The starting design is a nanobody of 116 residues, set against the mRNA transport regulator MTR2 from Hanseniaspora, or possibly one domain of it. Every structure and binding outcome here is a computational estimate, and none has been measured.

Target sequence: MNNVDEKTLGFIDLCIKKIILHLDETSNNNKLQEFNNFFVQDPSVLKIIYNTVPYNDSVKFITDYYNIGPPSAHSIESFDFHLIPGLNNIVVSVSCKCKYDESGNDKQGNNINMMGQTGTTKRALLSTAFGVSLQLIIDGNKLIQQQALANTIMAFNYNIVYKPTDSLVSV

Starting nanobody: QVQLVESGGGLVQPRGSLRLSCAASGFTSPIIFMSWYRQAPGKEREMVSTINGKRGRTNYSDSVKGRFTISRDNAKNTVYLHMNSLKPEDTAVYYCNAFSSNGNPWGQGTQVTVSS

Computed backbone of the complex, before any changes:
Amino acid sequence: MNNVDEKTLGFIDLCIKKIILHLDETSNNNKLQEFNNFFVQDPSVLKIIYNTVPYNDSVKFITDYYNIGPPSAHSIESFDFHLIPGLNNIVVSVSCKCKYDESGNDKQGNNINMMGQTGTTKRALLSTAFGVSLQLIIDGNKLIQQQALANTIMAFNYNIVYKPTDSLVSV
Amino acid sequence: QVQLVESGGGLVQPRGSLRLSCAASGFTSPIIFMSWYRQAPGKEREMVSTINGKRGRTNYSDSVKGRFTISRDNAKNTVYLHMNSLKPEDTAVYYCNAFSSNGNPWGQGTQVTVSS
């Protein structure tokens, strides 16, 4: 007996991948507006933790995330999800590798201070990989009913769990 | 209270020009993006142009590229949209938007009408 059909599972899979893609956006205000709109707007419900820093306001989180650090490239190693009976929330666990642009520019193209910087020459290559753990809670009923991520992310818990010793990036 | 106030809309003939202004006030943190959007009757709001950060990197939708120019006057905390070679298809309410840690406000909009 199937509780969730194959098309619905495939849709959830695509939604999770879409969320991860937004972490690498650098210059498109439409994409930042879209990412902001994925989050639940009720601050009593919304729980964001980014590297131990809590947020209950998605605009503040996205602003800080976009302003801090160089452009990134996330690569999903694995993810799993399951529905919680009753409320039908989707709990997601994601393991990622993340590489950062070490050219000395932030996501907006401004020069930034990088750890260990001793000269003026920018490095124009991605860092070695950082380890990232991401946990999400998504309103499954709303996601499936509307077939869209809008106002569905209830929890977003992002942690860098490994930082390579040779990286110049301070995230 | 952060505020965005648009001005400069109006009625213009095809192939004419207009300059829109968006004055920002009340921001205590740097604004990441200042953007122009537009919404024509019966259509979804669409991005027109964005200027970001302190370096003033600009982006344009394909429909306005080469005709519109976004610029910023940091002394007045104002962003402009210079619209040239206007077409009836540019008729819309034009909205200013800012994305900052103080918020993501929208202006009330200014009507641009290109007569046909």

Residues are numbered sequentially along each chain, without an antibody numbering scheme. The nanobody sits across two helical stretches of the target, Asn29 to Asn37 and Val59 to Asn67. In CDR1, its Ile32 lies against target Thr63, Tyr66 and Asn67, and its Phe33 against target Asn29 and Leu32. In CDR3, Phe99 spans both helices, Ser101 rests on target Thr63, and Asn104 hydrogen bonds to target Gln33.

CDR2 brings Thr50 to target Asn29 and Arg55 to the target loop at Gly109 and Asn110, while framework residues Tyr37 and Met47 meet target Asn30. This design is the first running best, and each step makes its swaps in the running best of the moment.

## Step 1: Two phenylalanines

What happens when the binder's Phe33 and Phe99 both change to Ile? Computed binding goes down. Phe33 covered target Asn29 and Leu32, and Phe99 touched target Gln33, Asn36, Val59 and Ile62, but the variant has no reliable placement on the target. Isoleucine is still hydrophobic, so the broad, flat shape of a ring may be what is missing, though we cannot say which swap matters more.

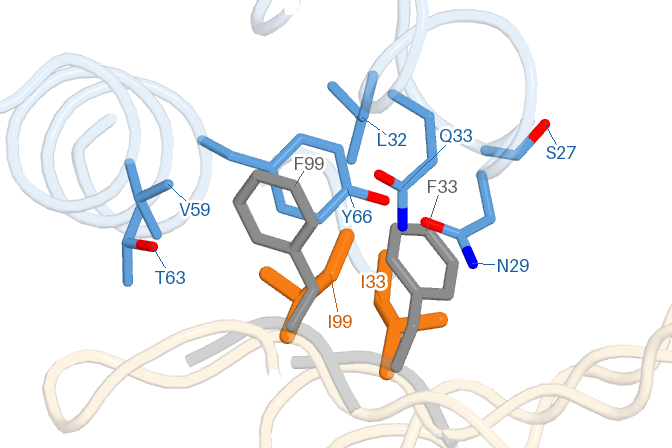
Phe33 to Ile and Phe99 to Ile, laid onto the earlier pose near target Asn29, Leu32, Gln33 and Val59, with old side chains gray, new ones orange and target residues blue. In every panel, a dashed line is a polar contact in that particular model; only those that persist from model to model count as bonds in the text.

## Step 2: A larger ring

How about Phe33 to Trp on its own? This also lowers computed binding. The phenyl ring fitted against target Asn29 and Leu32, whereas the tryptophan variant cannot be positioned with confidence. Being aromatic is evidently not enough, and the larger ring may be a poor match for the space.

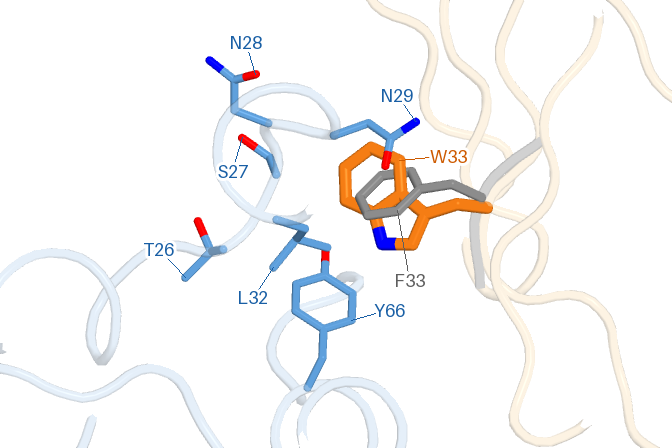
Phe33 to Trp, laid onto the earlier pose near target Ser27, Asn29 and Leu32.

## Step 3: Smaller side chains in CDR1

What if the binder's Ile32 goes to Val and its Phe33 to Ser? Down goes computed binding, and the pose is again uncertain. The original pair reached both helices, from target Asn29 and Leu32 across to Thr63, Tyr66 and Asn67. Shrinking both plausibly removes too much packing surface. Three different replacements for Phe33 have now appeared in weaker predictions, although only tryptophan was tried alone.

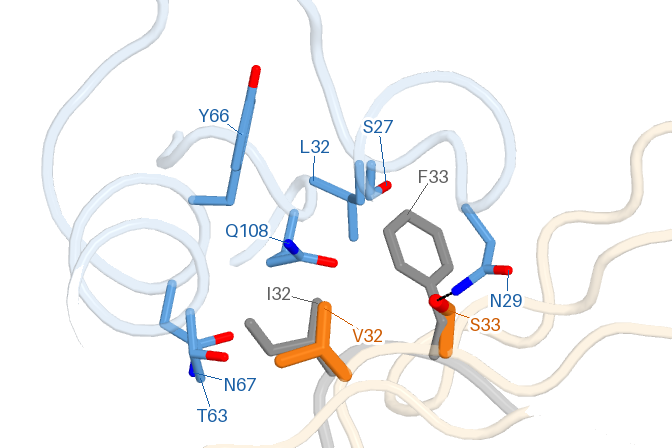
Ile32 to Val and Phe33 to Ser, with target Asn29, Leu32, Thr63, Tyr66 and Asn67.

## Step 4: Position 35

What does Ser35 to Gln do, further along CDR1? Computed binding falls. The serine made no lasting contact with the target, and the glutamine variant yields no trustworthy pose, so the contacts do not explain the result. Perhaps a longer side chain crowds the neighbouring interface.

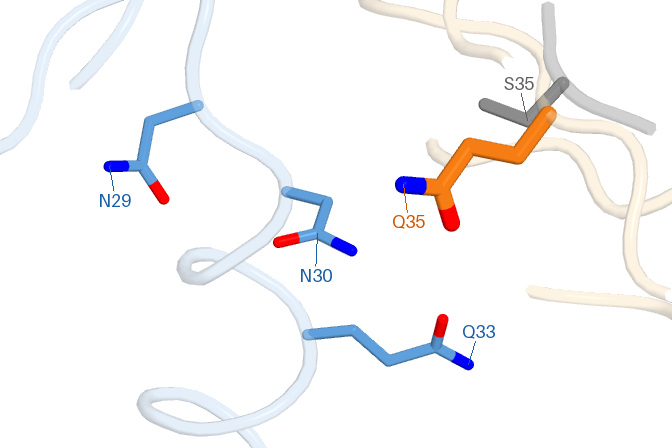
Ser35 to Gln, with target Asn29, Asn30 and Gln33.

## Step 5: Positions 32 and 57

Both Ile32 to Leu in CDR1 and Arg57 to Lys in CDR2 are conservative, so what do they do together? Computed binding goes up sharply. The new leucine keeps target Thr63 and Tyr66 but lets go of Asn67. Where Arg57 only grazed target Gln108 and Gly109, Lys57 lies against target Ser27, on a different loop.

Other binder residues gain too: Phe33 reaches target Gln33, Asn52 meets target Gln108, and Asn59 hydrogen bonds to the backbone of target Asn29. This suggests a better seating of the whole binding face, for which neither swap can take sole credit. Both are carried into the new running best.

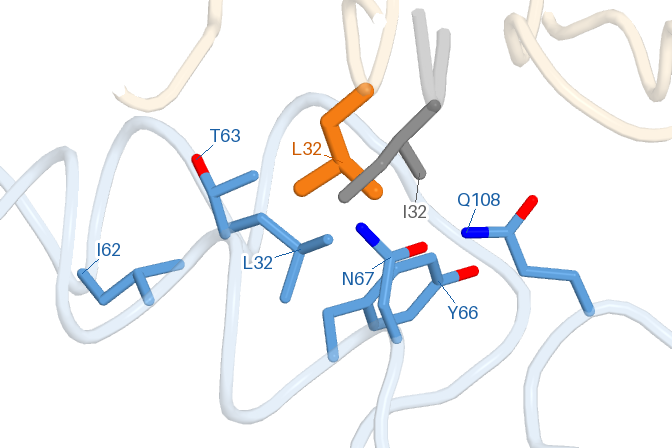
Ile32 to Leu, with target Leu32, Thr63, Tyr66 and Asn67.

## Step 6: Proline and glycine

What comes of Pro30 to Ser in CDR1 together with Gly103 to Ser in CDR3? The pair brings computed binding down. Pro30 brushed target Thr63 and its replacement makes no regular contact, while position 103 skims target Val59 either way.

The larger losses lie elsewhere: binder Asn52 leaves target Gln108, binder Ser101 leaves target Lys60, and binder Asn59 loses its bond to the target Asn29 backbone. Proline restricts a backbone and glycine permits unusual turns, so either swap could be reshaping a loop.

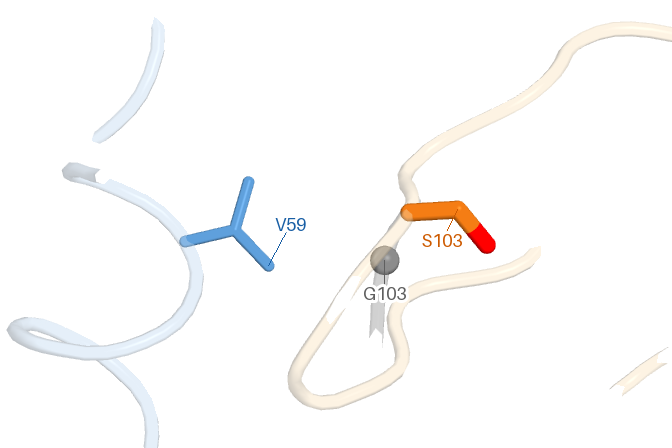
Gly103 to Ser, beside target Val59.

## Step 7: Longer side chains

And if the binder's Leu32 goes to Met and its Ser101 to Arg? We get a large rise in computed binding. Met32 keeps target Tyr66 and trades target Thr63 for target Leu32, a hydrophobic partner suited to its flexible, unbranched chain. Arg101 still lies along target Lys60 and Thr63, and in place of the serine's backbone hydrogen bond to Thr63 it forms a salt bridge with target Asp64.

These gains seem to outweigh binder Asn52 parting from target Gln108 and binder Asn104 from target Val59. This step cannot divide the credit, and both swaps join the running best.

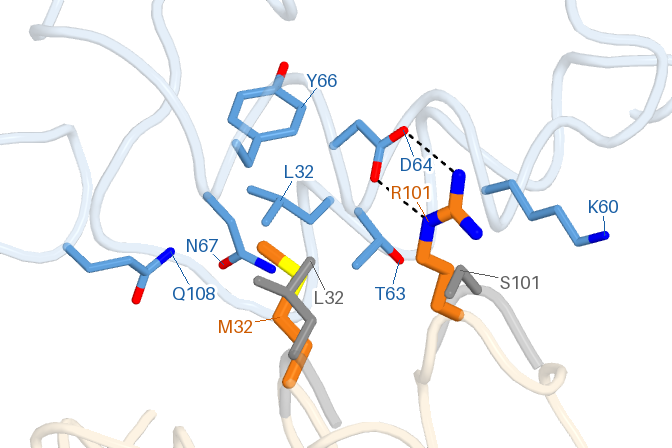
Leu32 to Met and Ser101 to Arg, with target Leu32, Lys60, Thr63, Asp64 and Tyr66.

## Step 8: Valine in CDR1

What does Met32 to Val do by itself? It sends computed binding down. Methionine touched both Leu32 and Tyr66 of the target, and the short, branched valine touches only Tyr66. With this swap isolated, we can reasonably infer that reach matters here as well as hydrophobicity.

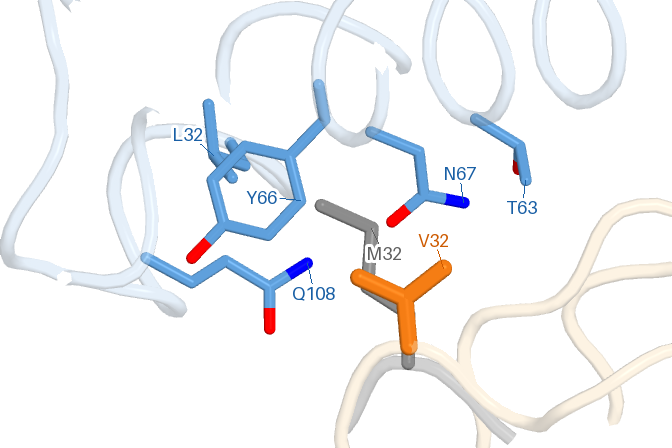
Met32 to Val, with target Leu32, Thr63 and Tyr66.

## Step 9: Positions 51 and 101

Suppose Ile51 goes to Val in CDR2 and Arg101 to Thr in CDR3: which way does the prediction move? Computed binding drops. Position 51 only brushes target Asn29 before and after. Thr101 preserves the packing on target Lys60 and Thr63 but has no charge to pair with target Asp64, and a new contact between binder Met32 and target Thr63 does not compensate. The missing salt bridge is the likeliest cause, though Val51 could contribute.

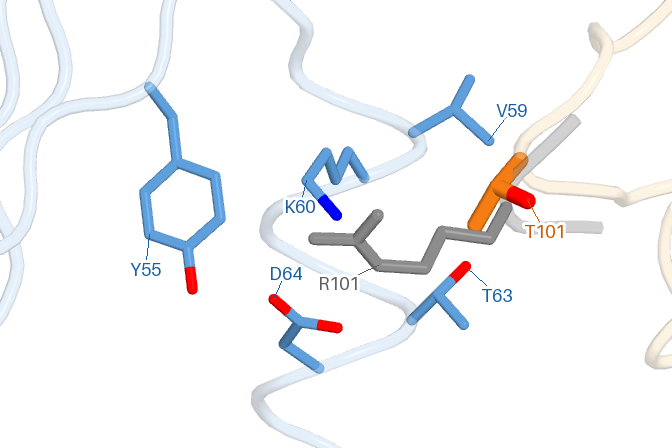
Arg101 to Thr, with target Lys60, Thr63 and Asp64.

## Step 10: An acid in CDR2

What follows from Gly56 to Asp in the binder? Computed binding goes up. Neither residue holds a contact with the target, but the neighbours change: binder Lys54 gains a hydrogen bond to target Asn110, and binder Lys57 bonds to the backbone of target Thr26 and settles against Ser27.

The effect therefore looks indirect. Aspartate may stiffen this positively charged loop or help orient its lysines. Asp56 becomes part of the running best.

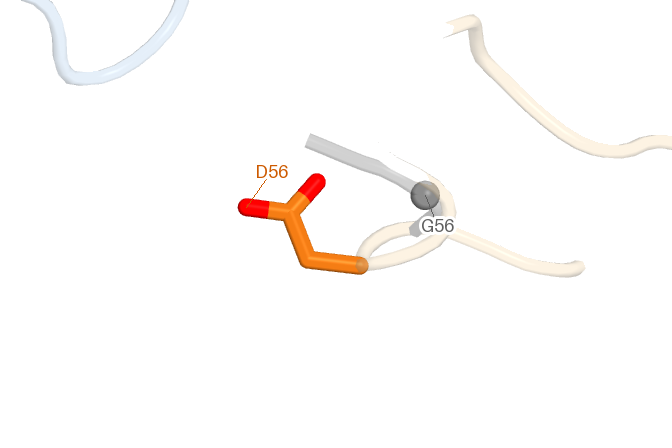
Gly56 to Asp, with no target residue close enough to be drawn.

## Step 11: Position 103

How does the design respond to Gly103 to Val in CDR3? Computed binding goes down steeply. The glycine only skimmed target Val59, yet with valine the complex has no dependable arrangement. A branched side chain may distort the loop that carries Phe99 and Arg101. The milder drop in the variant containing Ser103 is compatible with a preference for glycine.

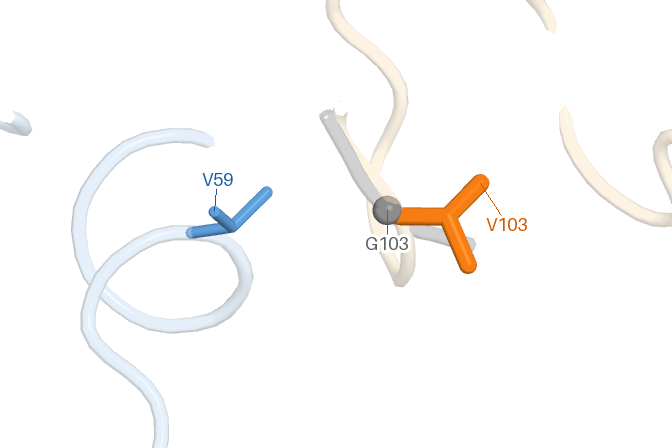
Gly103 to Val, laid onto the earlier pose beside target Val59.

## Step 12: Positions 52 and 54

What about Asn52 to His with Lys54 to Leu, both in CDR2? The result is a large fall in computed binding. Asn52 lightly touched target Asn29 and Gln108, and His52 lies against target Ser27 instead. Lys54 hydrogen bonded to target Asn110 and the Gln108 backbone, which a leucine side chain cannot do, and Leu54 holds no contact.

The rest of the binder shifts. Met32 gains target Thr63, Phe33 moves from target Gln33 to Ser27, Ser35 replaces Thr50 in bonding to target Asn29, and Lys57 loses target Thr26. Losing the lysine's bonds is a plausible cause, but the histidine may share the blame.

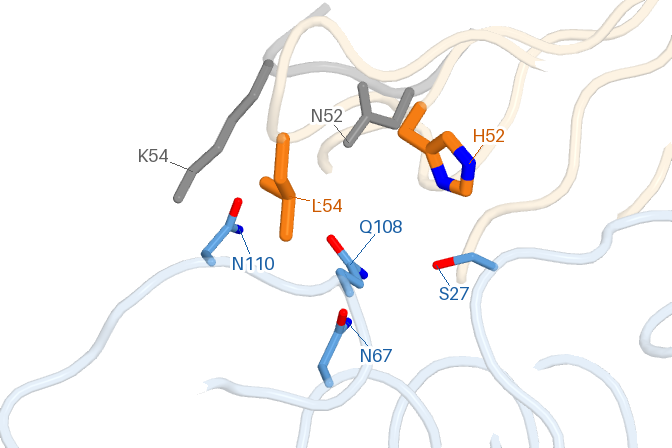
Asn52 to His and Lys54 to Leu, with the old binder laid onto the new pose near target Ser27, Gln108 and Asn110.

## Step 13: Position 58

Does Thr58 to Ile in CDR2 make a difference? Computed binding stays about level. Neither side chain engages the target, and both branch close to the backbone, which may be why the exchange is tolerated. The running best keeps Thr58.

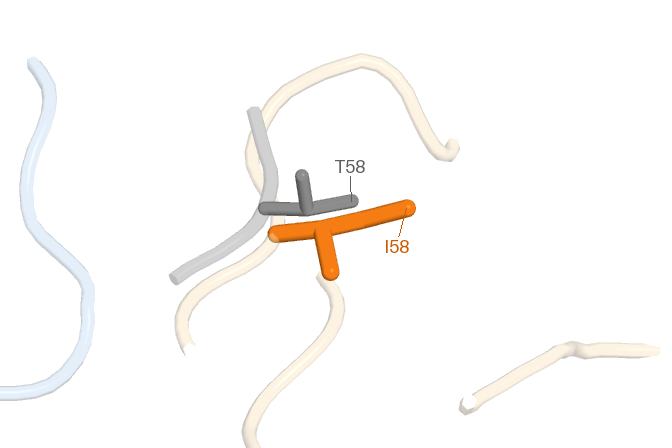
Thr58 to Ile, with no target residue near enough to appear.

## Step 14: Leucine in CDR3

What happens with the binder's Phe99 to Leu alone? Computed binding goes far down. The ring spanned target Gln33, Asn36, Val59 and Ile62, while leucine gives these up and rests on target Leu32 and Thr63.

Much of the shift from step 12 recurs: binder Phe33 moves toward target Ser27, and Ser35 bonds to target Asn29 as Thr50 and Lys57 lose hydrogen bonds. Binder Asn104 regains target Val59, to little avail. The ring seems to set how the nanobody sits between the helices, which also fits the Ile99 variant in step 1.

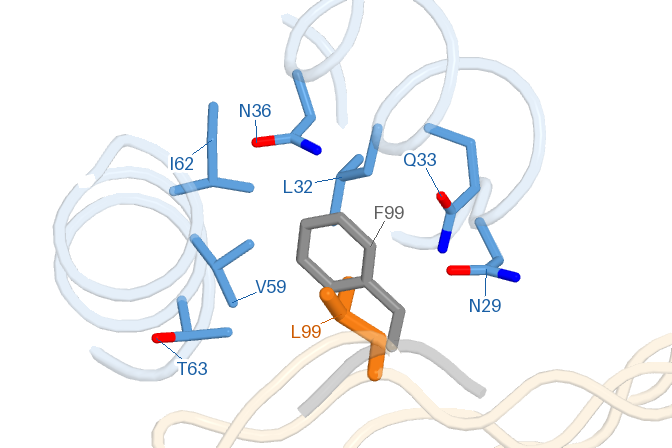
Phe99 to Leu, with target Leu32, Gln33, Asn36, Val59, Ile62 and Thr63.

## Step 15: A ring at position 54

Where does the binder's Lys54 to Phe take us? To a steep drop in computed binding. Lysine donated hydrogen bonds to target Asn110 and the Gln108 backbone, whereas the phenylalanine variant finds no convincing pose. Together with the Leu54 variant, this suggests that this polar target loop favors a hydrogen bond donor over a hydrophobic partner.

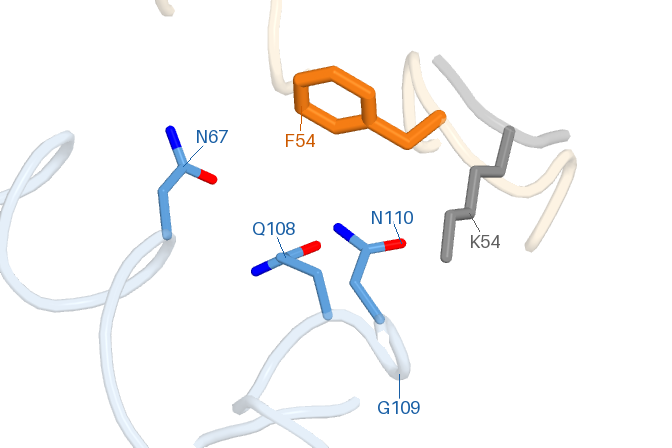
Lys54 to Phe, laid onto the earlier pose near target Gln108, Gly109 and Asn110.

## Step 16: Position 59

What is the effect of the binder's Asn59 to Tyr? Computed binding goes down heavily. The compact asparagine nestled against target Asn28 and bonded to the backbone of target Asn29, and with tyrosine the placement becomes uncertain. Tyrosine can form hydrogen bonds too, but its hydroxyl sits beyond a bulky ring, probably too far out to reproduce this one.

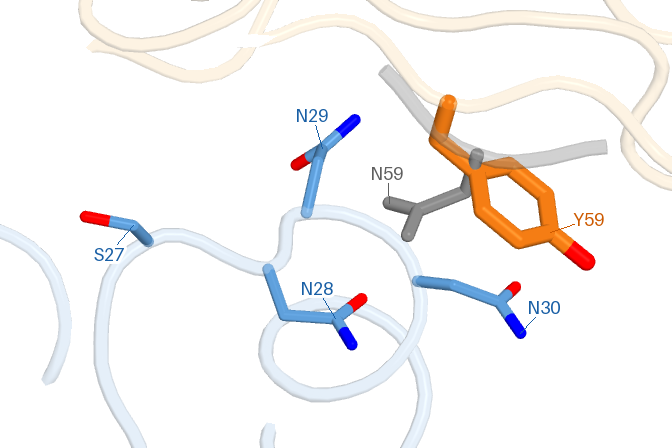
Asn59 to Tyr, with target Ser27, Asn28, Asn29 and Asn30.

## What this target wants

The best design overall comes from step 10 and carries Ile32 to Met, Gly56 to Asp, Arg57 to Lys and Ser101 to Arg. Its computed binding is far above that of the start, and its interface is predicted with confidence.

Final nanobody: QVQLVESGGGLVQPRGSLRLSCAASGFTSPIMFMSWYRQAPGKEREMVSTINGKRDKTNYSDSVKGRFTISRDNAKNTVYLHMNSLKPEDTAVYYCNAFSRNGNPWGQGTQVTVSS

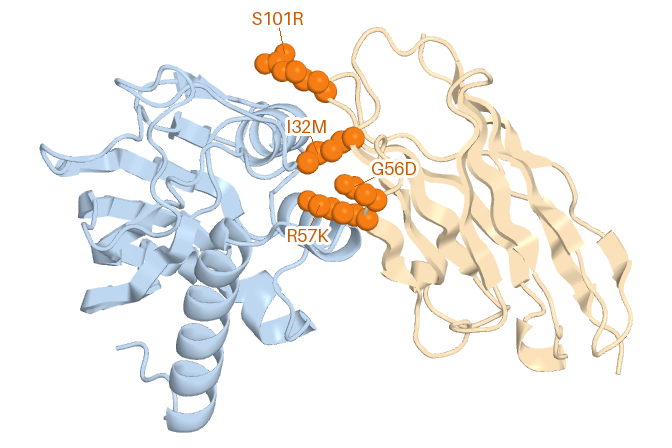
The whole final complex, with the target pale blue, the binder pale orange and the side chains that differ from the start as orange spheres.

Against the helices, the predictions favor phenylalanine at binder positions 33 and 99, and a long hydrophobic side chain at 32, where methionine reaches target Leu32 and Tyr66. They also appear to favor a long, positive side chain at 101 to pair with target Asp64. Binder Met47, Thr50 and Asn104 add contacts whose importance is untested.

Along the target's loops, the predictions favor polar partners in CDR2: Lys54 for target Gln108 and Asn110, Lys57 for target Thr26, Ser27 and Lys107, and a compact Asn59 for target Asn28 and Asn29. Asp56 seems to support this arrangement without touching the target.

The predictions argue against replacing either phenylalanine, shortening position 32, putting a hydrophobic residue at 54, or adding bulk at 35, 59 or 103. Even a binder residue with little or no target contact can matter, perhaps by holding its neighbours in place.